# Minibinder changes against an RGS domain-containing protein

The target was an RGS domain-containing protein from Neopterygii, a group of ray-finned fishes, and the sequence may cover just one domain. The site was a largely helical surface with adjoining loops, approached by a 63-residue, two-helix minibinder.

Target sequence: MCRELESLPITCLERAKELKALFRSFLQKPDLSISHSHKTDKIRLKMDEPLKWRQSFENLLSNQHGLCLFRAFLVSEFSEENIAFYLACEDYRITKPSSKLSAKAKKIYEEYVCSDAPREVNLDHETKAITKKNLERPSQSCFSLAQEKIYALMEKDCYPRFLKSITYLEISRQVKAG

Starting binder: NELIEMKINELPLLKKLFLRAMKSKKLSKSEKKEYKKEYFKVAREHIKNLVKLIKEELKKKKQ

The two are predicted to dock like this:
């Protein structure tokens, strides 16, 4: 059932203790493993997928598991806004029918782009201005410039850090079959 | 697969709780430092579990 996160007491000391307890409860999640299919691991101890993630940022973002780990890495470094914005823009770009574009564009702009946005991404002033102007007549390319800039920012900064992270090293570590 | 998705979605919740604590004027500097330590510890361990689940899924796909 739903967590009671929103019902936490507001008093300073009690809130701090309950937040600590909630942080701990996330760690105490059980070792639920799908390893009950043990008999199937004879050949892949040199899995190609993590190696392909290293070959290009596009390979990382286009792979379900690579994207998952990249997102998790960015949350741990307080920079997942960029990947969240990128993915929202991908969803926006393929949105049909066109009648939904205006509402989606407004939501994306207010969440990520405007100067008081709760998850503001790091865009230069000119790119923000162009994006704001595009909202007057939203098309499927409304965020294309902003998205491209954020992709480049992640590829230059976050992606190399991910490849050096414990996250990537752990998934890329080969395991010998018994 | 649903387990992996559930696990990834827990991290934004953890971050939300952490940021809420950091914005609090009622928490001391020492308490905020303690929550920062706990946040990174929890996040790191959660990511290790996620890696384990993904490794198991990748082994399954290679059969």
């Amino acid at each position: 059932m739903c967590r009671e996160l929103e019902s936490l007491p507001i008093t300073c000391l009690e809130r701090a203790k309950e937040l600590k307890a909630l942080f701990r409860s996330f760690l105490q999640k059980p070792d639920l493993s799908i390893s009950h299919s043990h008999k199937t691991d004879k050949i892949r101890l040199k899995m190609d997928e993590p190696l392909k993630w290293r070959q290009s940022f596009e390979n990382l973002l286009s792979n379900q598991h690579g994207l998952c780990l990249f997102r998790a890495f960015l949350v741990s470094e307080f920079s997942e806004e960029n990947i969240a914005f990128y993915l929202a823009c991908e969803d926006y770009r393929i949105t049909k029918p066109s009648s939904k574009l205006s509402a989606k564009a407004k939501k994306i702009y207010e969440e990520y782009v405007c100067s008081d946005a709760p998850r503001e991404v790091n865009l230069d002033h000119e790119t923000k201005a162009i994006t704001k102007k595009n909202l007057e007549r939203p098309s499927q390319s409304c965020f294309s410039l902003a998205q491209e800039k954020i992709y480049a920012l992640m590829e230059k900064d976050c992606y190399p850090r991910f490849l050096k992270s414990i996250t990537y090293l752990e998934i890329s570590r080969q395991v010998k079959a018994g | 697969n649903e387990l992996i998705e559930m696990k990834i979605n827990e991290l934004p919740l953890l971050k939300k709780l952490f940021l809420r604590a950091m914005k609090s004027k009622k928490l001391s500097k020492s308490e905020k430092k303690e929550y920062k330590k706990e946040y990174f510890k929890v996040a790191r361990e959660h990511i290790k579990n996620l890696v384990k689940l993904i490794k198991e899924e990748l082994k399954k796909k290679k059969q």

All structures and binding changes here were computed, not measured. Each mutant was made from and compared with the incumbent, the best design up to that point.

## 1. I8L/K23R/Y39F

I8L/K23R/Y39F was favored by the calculation and became the incumbent. Leu8, on the binder's first helix, lay against target Cys68, Arg71 and Ala72, as isoleucine had. Phe39, on the second, still touched target Phe78 but lacked tyrosine's hydrogen bond to the Val75 backbone. Position 23 made no lasting contact either way. The pose moved, and no single change could be credited.

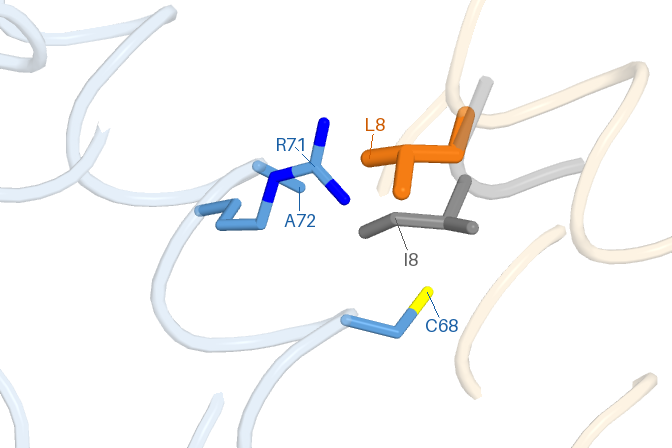
I8L beside target Cys68, Arg71 and Ala72, with the old side chain gray, the new one orange and target residues blue. Here and below, any dashes link polar atoms that lie close in one sampled model; some don't hold up in repeat predictions, and the text doesn't count them.

## 2. L8A/K15T/F18L

Predicted affinity was lower for L8A/K15T/F18L, which could not be placed reliably. Besides the contacts of binder Leu8, Lys15 had touched target Val75 and Phe78 and formed a salt bridge with Glu80, while Phe18 had rested on Phe78. Shrinking all three side chains may have left the first helix with too little contact.

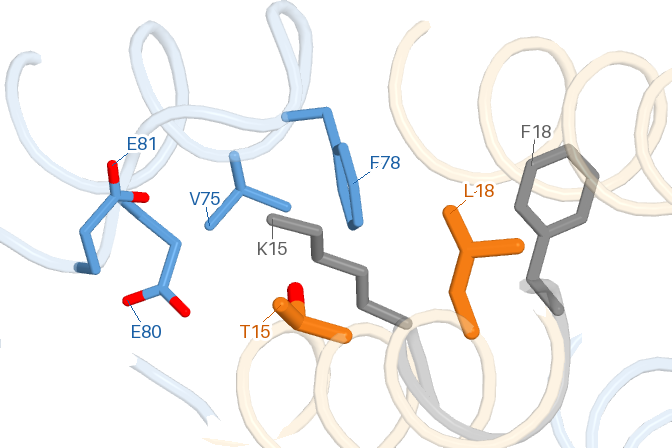
K15T and F18L with target Val75, Phe78, Glu80 and Glu81.

## 3. P12I/L19R/L50I

P12I/L19R/L50I was predicted to boost binding and was carried forward. In a shifted pose, binder Ile12 reached target Glu80, whereas proline had only grazed Val75. Arg19 traded leucine's contact with target Phe78 for a salt bridge to Glu81 and a hydrogen bond to the Pro118 backbone, though it lay near the like-charged Arg119. Position 50 stayed peripheral. Replacing proline may also have steadied the helix, but the contributions were not separated.

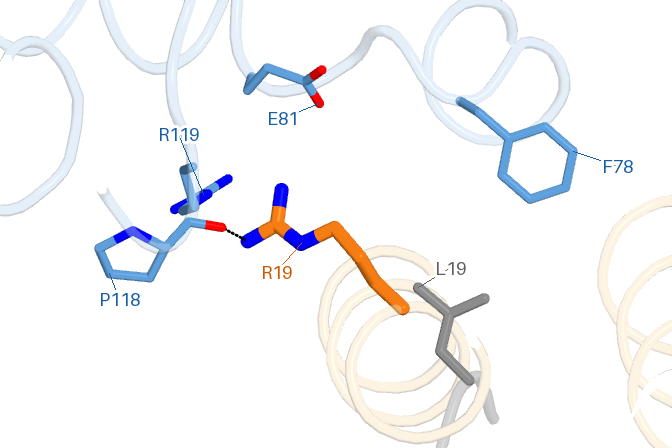
L19R among target Phe78, Glu81, Pro118 and Arg119.

## 4. L11Y

L11Y was strongly disfavored by the calculation and gave no dependable pose. Binder Leu11 had nestled against target Ala72 and Val75, a small nonpolar patch that probably could not accommodate a rigid ring with a hydroxyl.

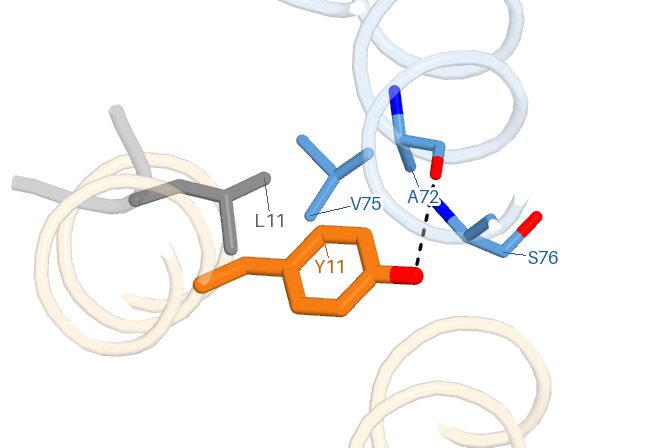
L11Y next to target Ala72, Val75 and Ser76.

## 5. E31Y/V51Y/E56R

With E31Y/V51Y/E56R, predicted affinity was much lower and the binder's placement was uncertain. Of these second-helix residues, only Val51 had consistently touched the target, at Glu170. Crowding by tyrosine there was plausible, although the other changes could have contributed.

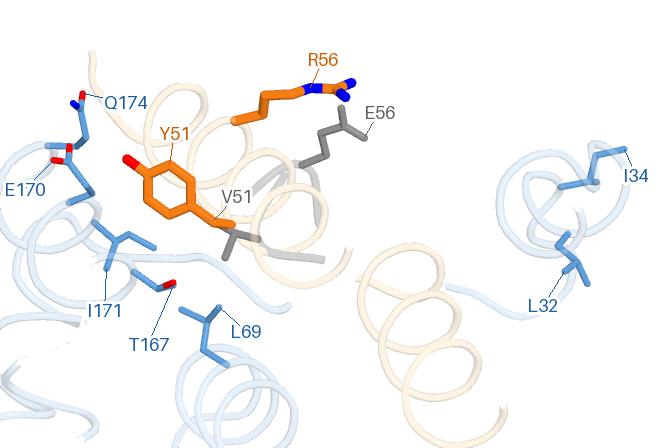
V51Y and E56R with target residues including Leu69, Thr167, Glu170 and Ile171.

## 6. F40K

The calculation favored F40K, making it the incumbent. Binder Lys40 leaned on target Phe78 as phenylalanine had, so a ring was unnecessary there. Elsewhere, binder Ile12 and Leu58 lost touch with target Glu80 and Ile171, respectively. The contacts did not explain the gain.

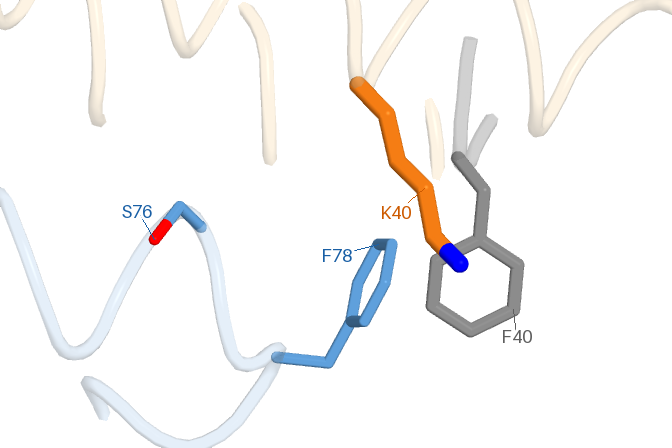
F40K near target Ser76 and Phe78.

## 7. E34Q

E34Q left predicted affinity about the same and was not kept. Binder Glu34 had brushed target Lys20, and in a shifted pose glutamine brushed Leu13. The charge at this fringe position seemed unimportant.

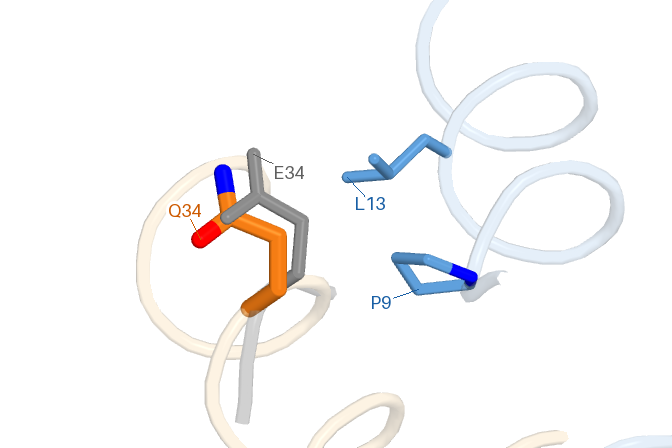
E34Q near target Pro9 and Leu13, with the old binder overlaid on the new pose.

## 8. Y35M/A43E/L53K

Y35M/A43E/L53K was predicted to diminish binding greatly, and no reliable complex emerged. Binder Tyr35 had covered target Ala16, Leu19, Lys20 and Phe23, Ala43 had sat against Ser76, and Leu53 had no regular partner. Forcing a charged glutamate into alanine's space was one possible cause, untested on its own.

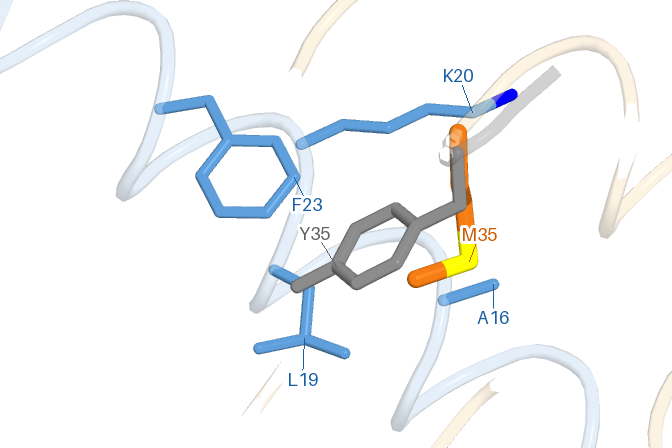
Y35M with target Ala16, Leu19, Lys20 and Phe23.

## 9. R23H/I50V/K55N

Predicted affinity fell sharply with R23H/I50V/K55N, whose pose was unresolved. Binder Arg23 had skimmed target Pro118, and Ile50 had touched Leu69. Lys55 had hydrogen-bonded to the target's Glu170 backbone while lying along Ile171 and Gln174. The shorter replacements may have lacked the necessary reach.

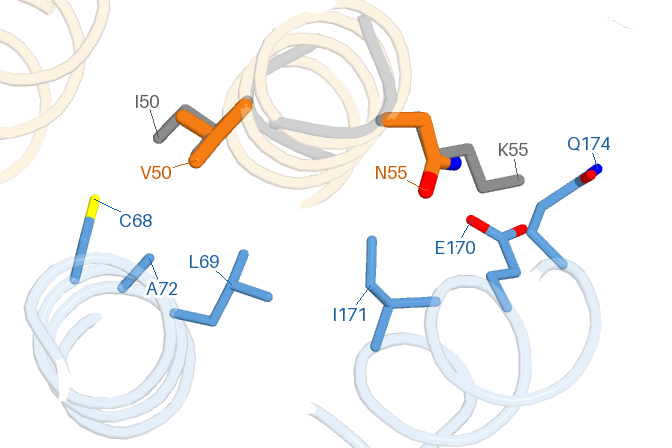
K55N and I50V near target Leu69, Glu170, Ile171 and Gln174, with the mutant overlaid on the earlier design's pose.

## 10. Q63V

The calculation was essentially indifferent to Q63V, so the incumbent stayed. The binder's terminal glutamine had no stable partner and valine only grazed target Arg44, apparently too little contact to matter.

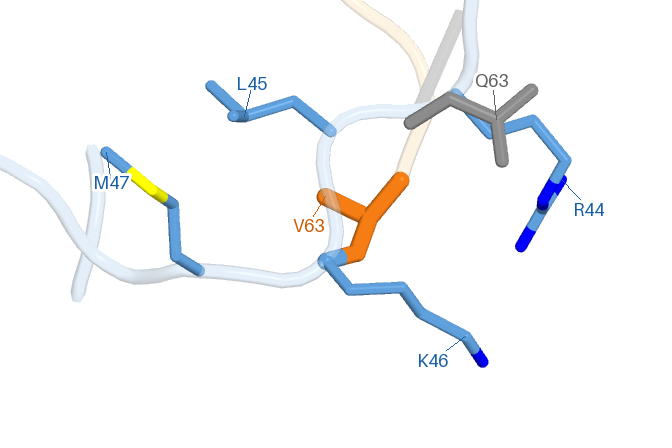
Q63V near target Arg44, Leu45, Lys46 and Met47, with the old binder overlaid on the new pose.

## 11. Y35L/V42E/K59R

Y35L/V42E/K59R had little effect on predicted binding and was set aside. The pose shifted, and binder Leu35 met target Leu13 instead of the patch tyrosine had covered. Glu42 gave up valine's contacts with target Phe23 and Phe26, while Arg59 lost lysine's hold on Thr40 and Ile43. These contacts with the target's N-terminal region therefore looked dispensable.

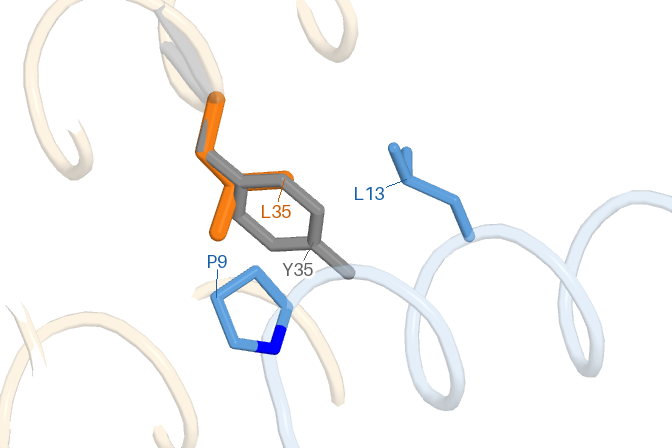
Y35L near target Pro9 and Leu13, with the old binder overlaid on the new pose.

## 12. K15Y

Predicted affinity was much higher with K15Y, which became the incumbent. Binder Lys15 had touched target Val75 and formed salt bridges with Glu80 and Glu81. Tyrosine lay against all of these plus Phe78, and hydrogen-bonded to Glu81 and the backbone of Phe78 and Ser79. A broad ring with a polar tip evidently suited this loop edge better than a flexible positive charge. As the pose adjusted, binder Arg23 also gained a hydrogen bond to the target's Ala117 backbone.

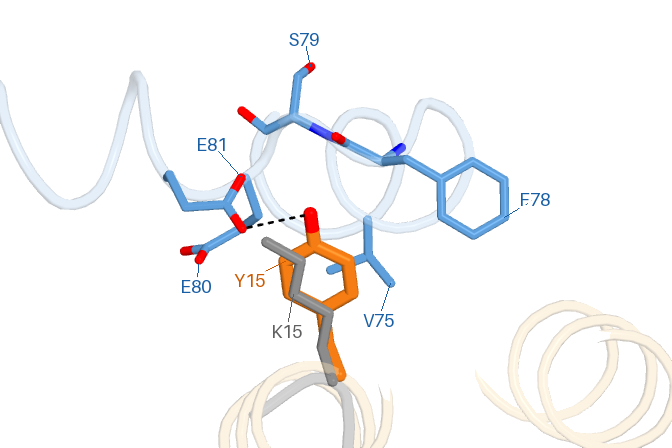
K15Y with target Val75, Phe78, Ser79, Glu80 and Glu81, with the old binder overlaid on the new pose.

## 13. E10I/R19K/K61G

E10I/R19K/K61G was predicted to bind about as well as the incumbent and was not adopted. In a shifted pose, binder Ile10 found target Phe26, where glutamate had lacked a partner. Lys19 preserved the salt bridge to target Glu81, and position 61 remained marginal.

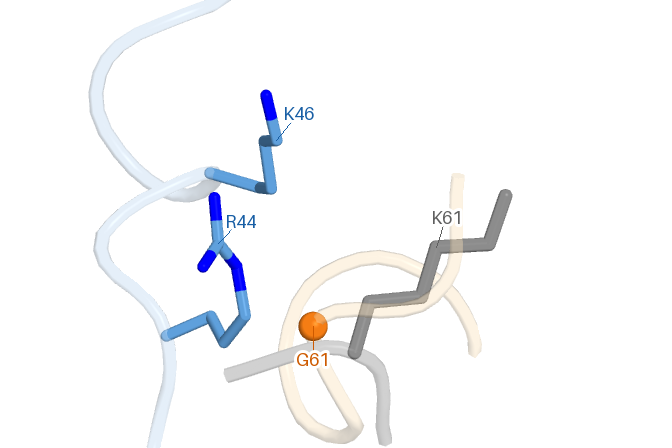
K61G near target Arg44 and Lys46, with the old binder overlaid on the new pose.

## 14. E5K/L8I/Y15K

The calculation heavily disfavored E5K/L8I/Y15K. Binder Lys15 recovered its salt bridges but lost tyrosine's hydrogen bonds and contact with target Phe78. Ile8 no longer reached target Arg71, Lys5 only skimmed Gln64, and the pose moved. Given the result for K15Y alone, losing tyrosine was the likeliest cause.

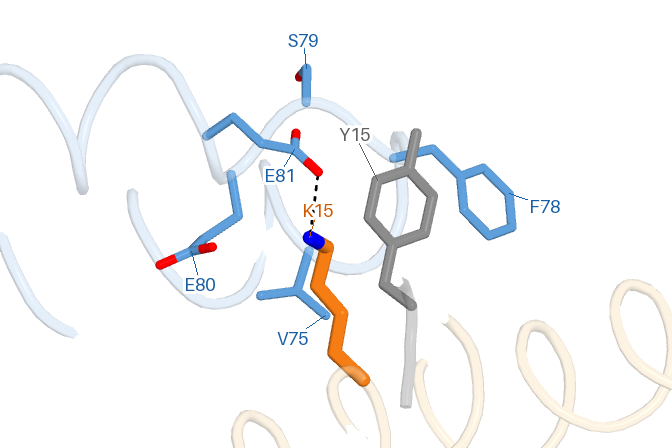
Y15K with target Val75, Phe78, Ser79, Glu80 and Glu81.

## 15. L8Y

L8Y was predicted to diminish binding. Binder Tyr8 kept leucine's contacts with target Cys68 and Arg71 and added a hydrogen bond to Arg71, but lost Ala72 as the pose changed. A snug aliphatic fit appeared to be worth more than the extra bond.

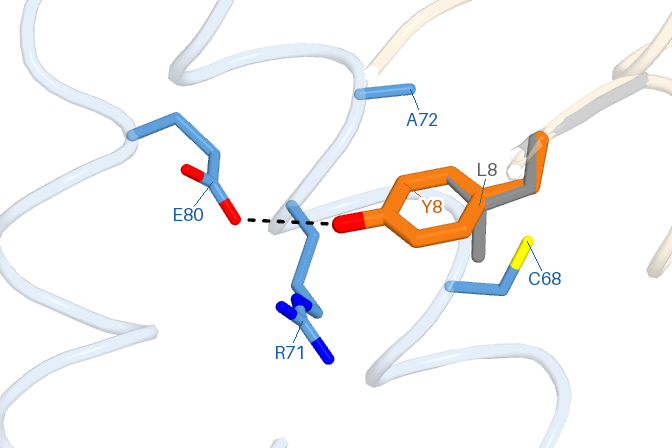
L8Y with target Cys68, Arg71, Ala72 and Glu80, with the old binder overlaid on the new pose.

## 16. E45Y

For E45Y, predicted affinity was roughly unchanged, and the incumbent stood. Neither side chain at binder position 45 consistently engaged the target. The pose shifted and binder Lys62 reached target Gly178, without evident benefit.

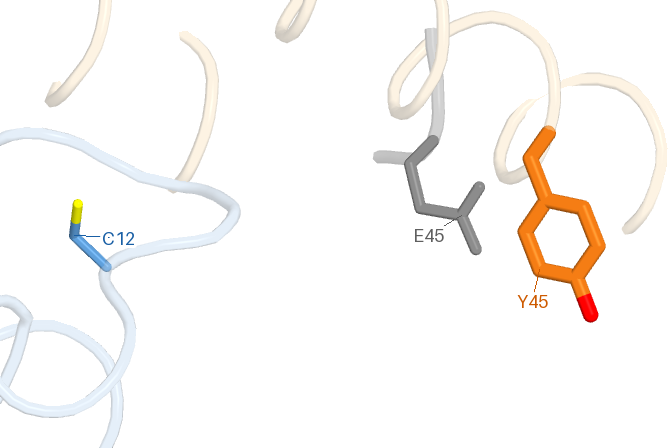
E45Y with target Cys12.

## 17. R19I

R19I was about neutral in the calculation and was not retained. Binder Ile19 gave up the salt bridge to target Glu81 and rested on Arg119 in an altered pose. With Tyr15 present, that salt bridge seemed optional.

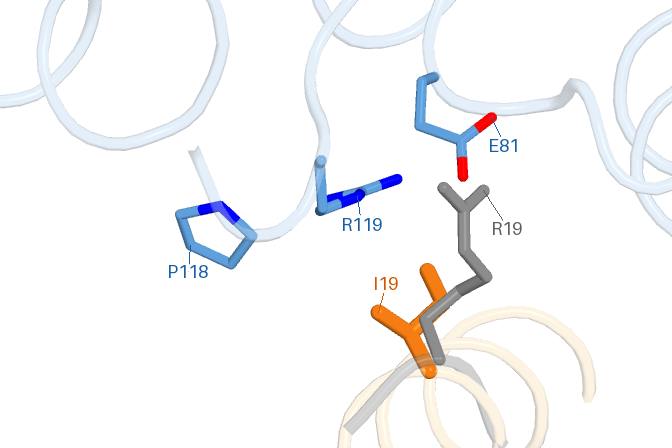
R19I with target Glu81, Pro118 and Arg119, with the old binder overlaid on the new pose.

## The resulting design

The best design was mutant 12, carrying I8L/P12I/K15Y/L19R/K23R/Y39F/F40K/L50I. Its predicted affinity was much higher than the starting binder's, and its interface was modelled with confidence.

Final binder: NELIEMKLNELILLYKLFRRAMRSKKLSKSEKKEYKKEFKKVAREHIKNIVKLIKEELKKKKQ

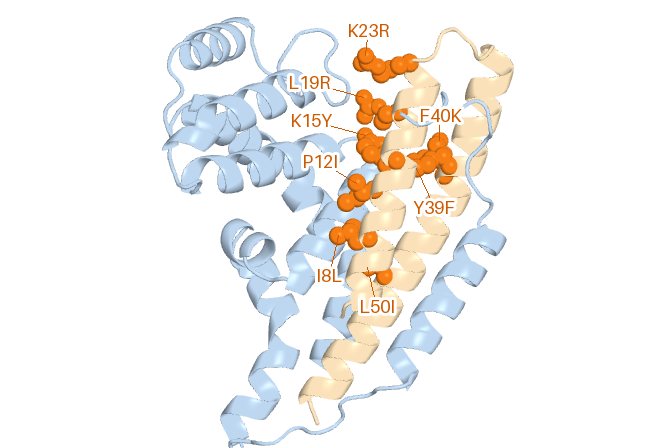
The final complex, with the target pale blue, the binder pale orange and side chains that differ from the start as orange spheres.

## What the predictions favored

The predictions favored tyrosine at binder position 15, covering target Val75 and the Phe78 to Glu81 stretch with both packing and hydrogen bonds. They preferred leucine to tyrosine at positions 8 and 11, against target Cys68, Arg71, Ala72 and Val75. Binder Phe18, Phe39 and Lys40 gathered around target Phe78, with lysine preferred to phenylalanine at 40.

Further along the second helix, aliphatic Ile47, Val51 and Ile54 covered the target surface around Leu69, Ala72 and Ile171, and the long Lys55 paired with Glu170. Support for these residues came from contacts or combined changes only. Binder position 19 accepted arginine, lysine or isoleucine, and the changes tried at 34, 45 and 63 mattered little.

The calculations argued against aromatic bulk at 8 and 11 and a return to lysine at 15. More tentatively, they discouraged tyrosine at 51, glutamate at 43 and shortening several interface side chains at once.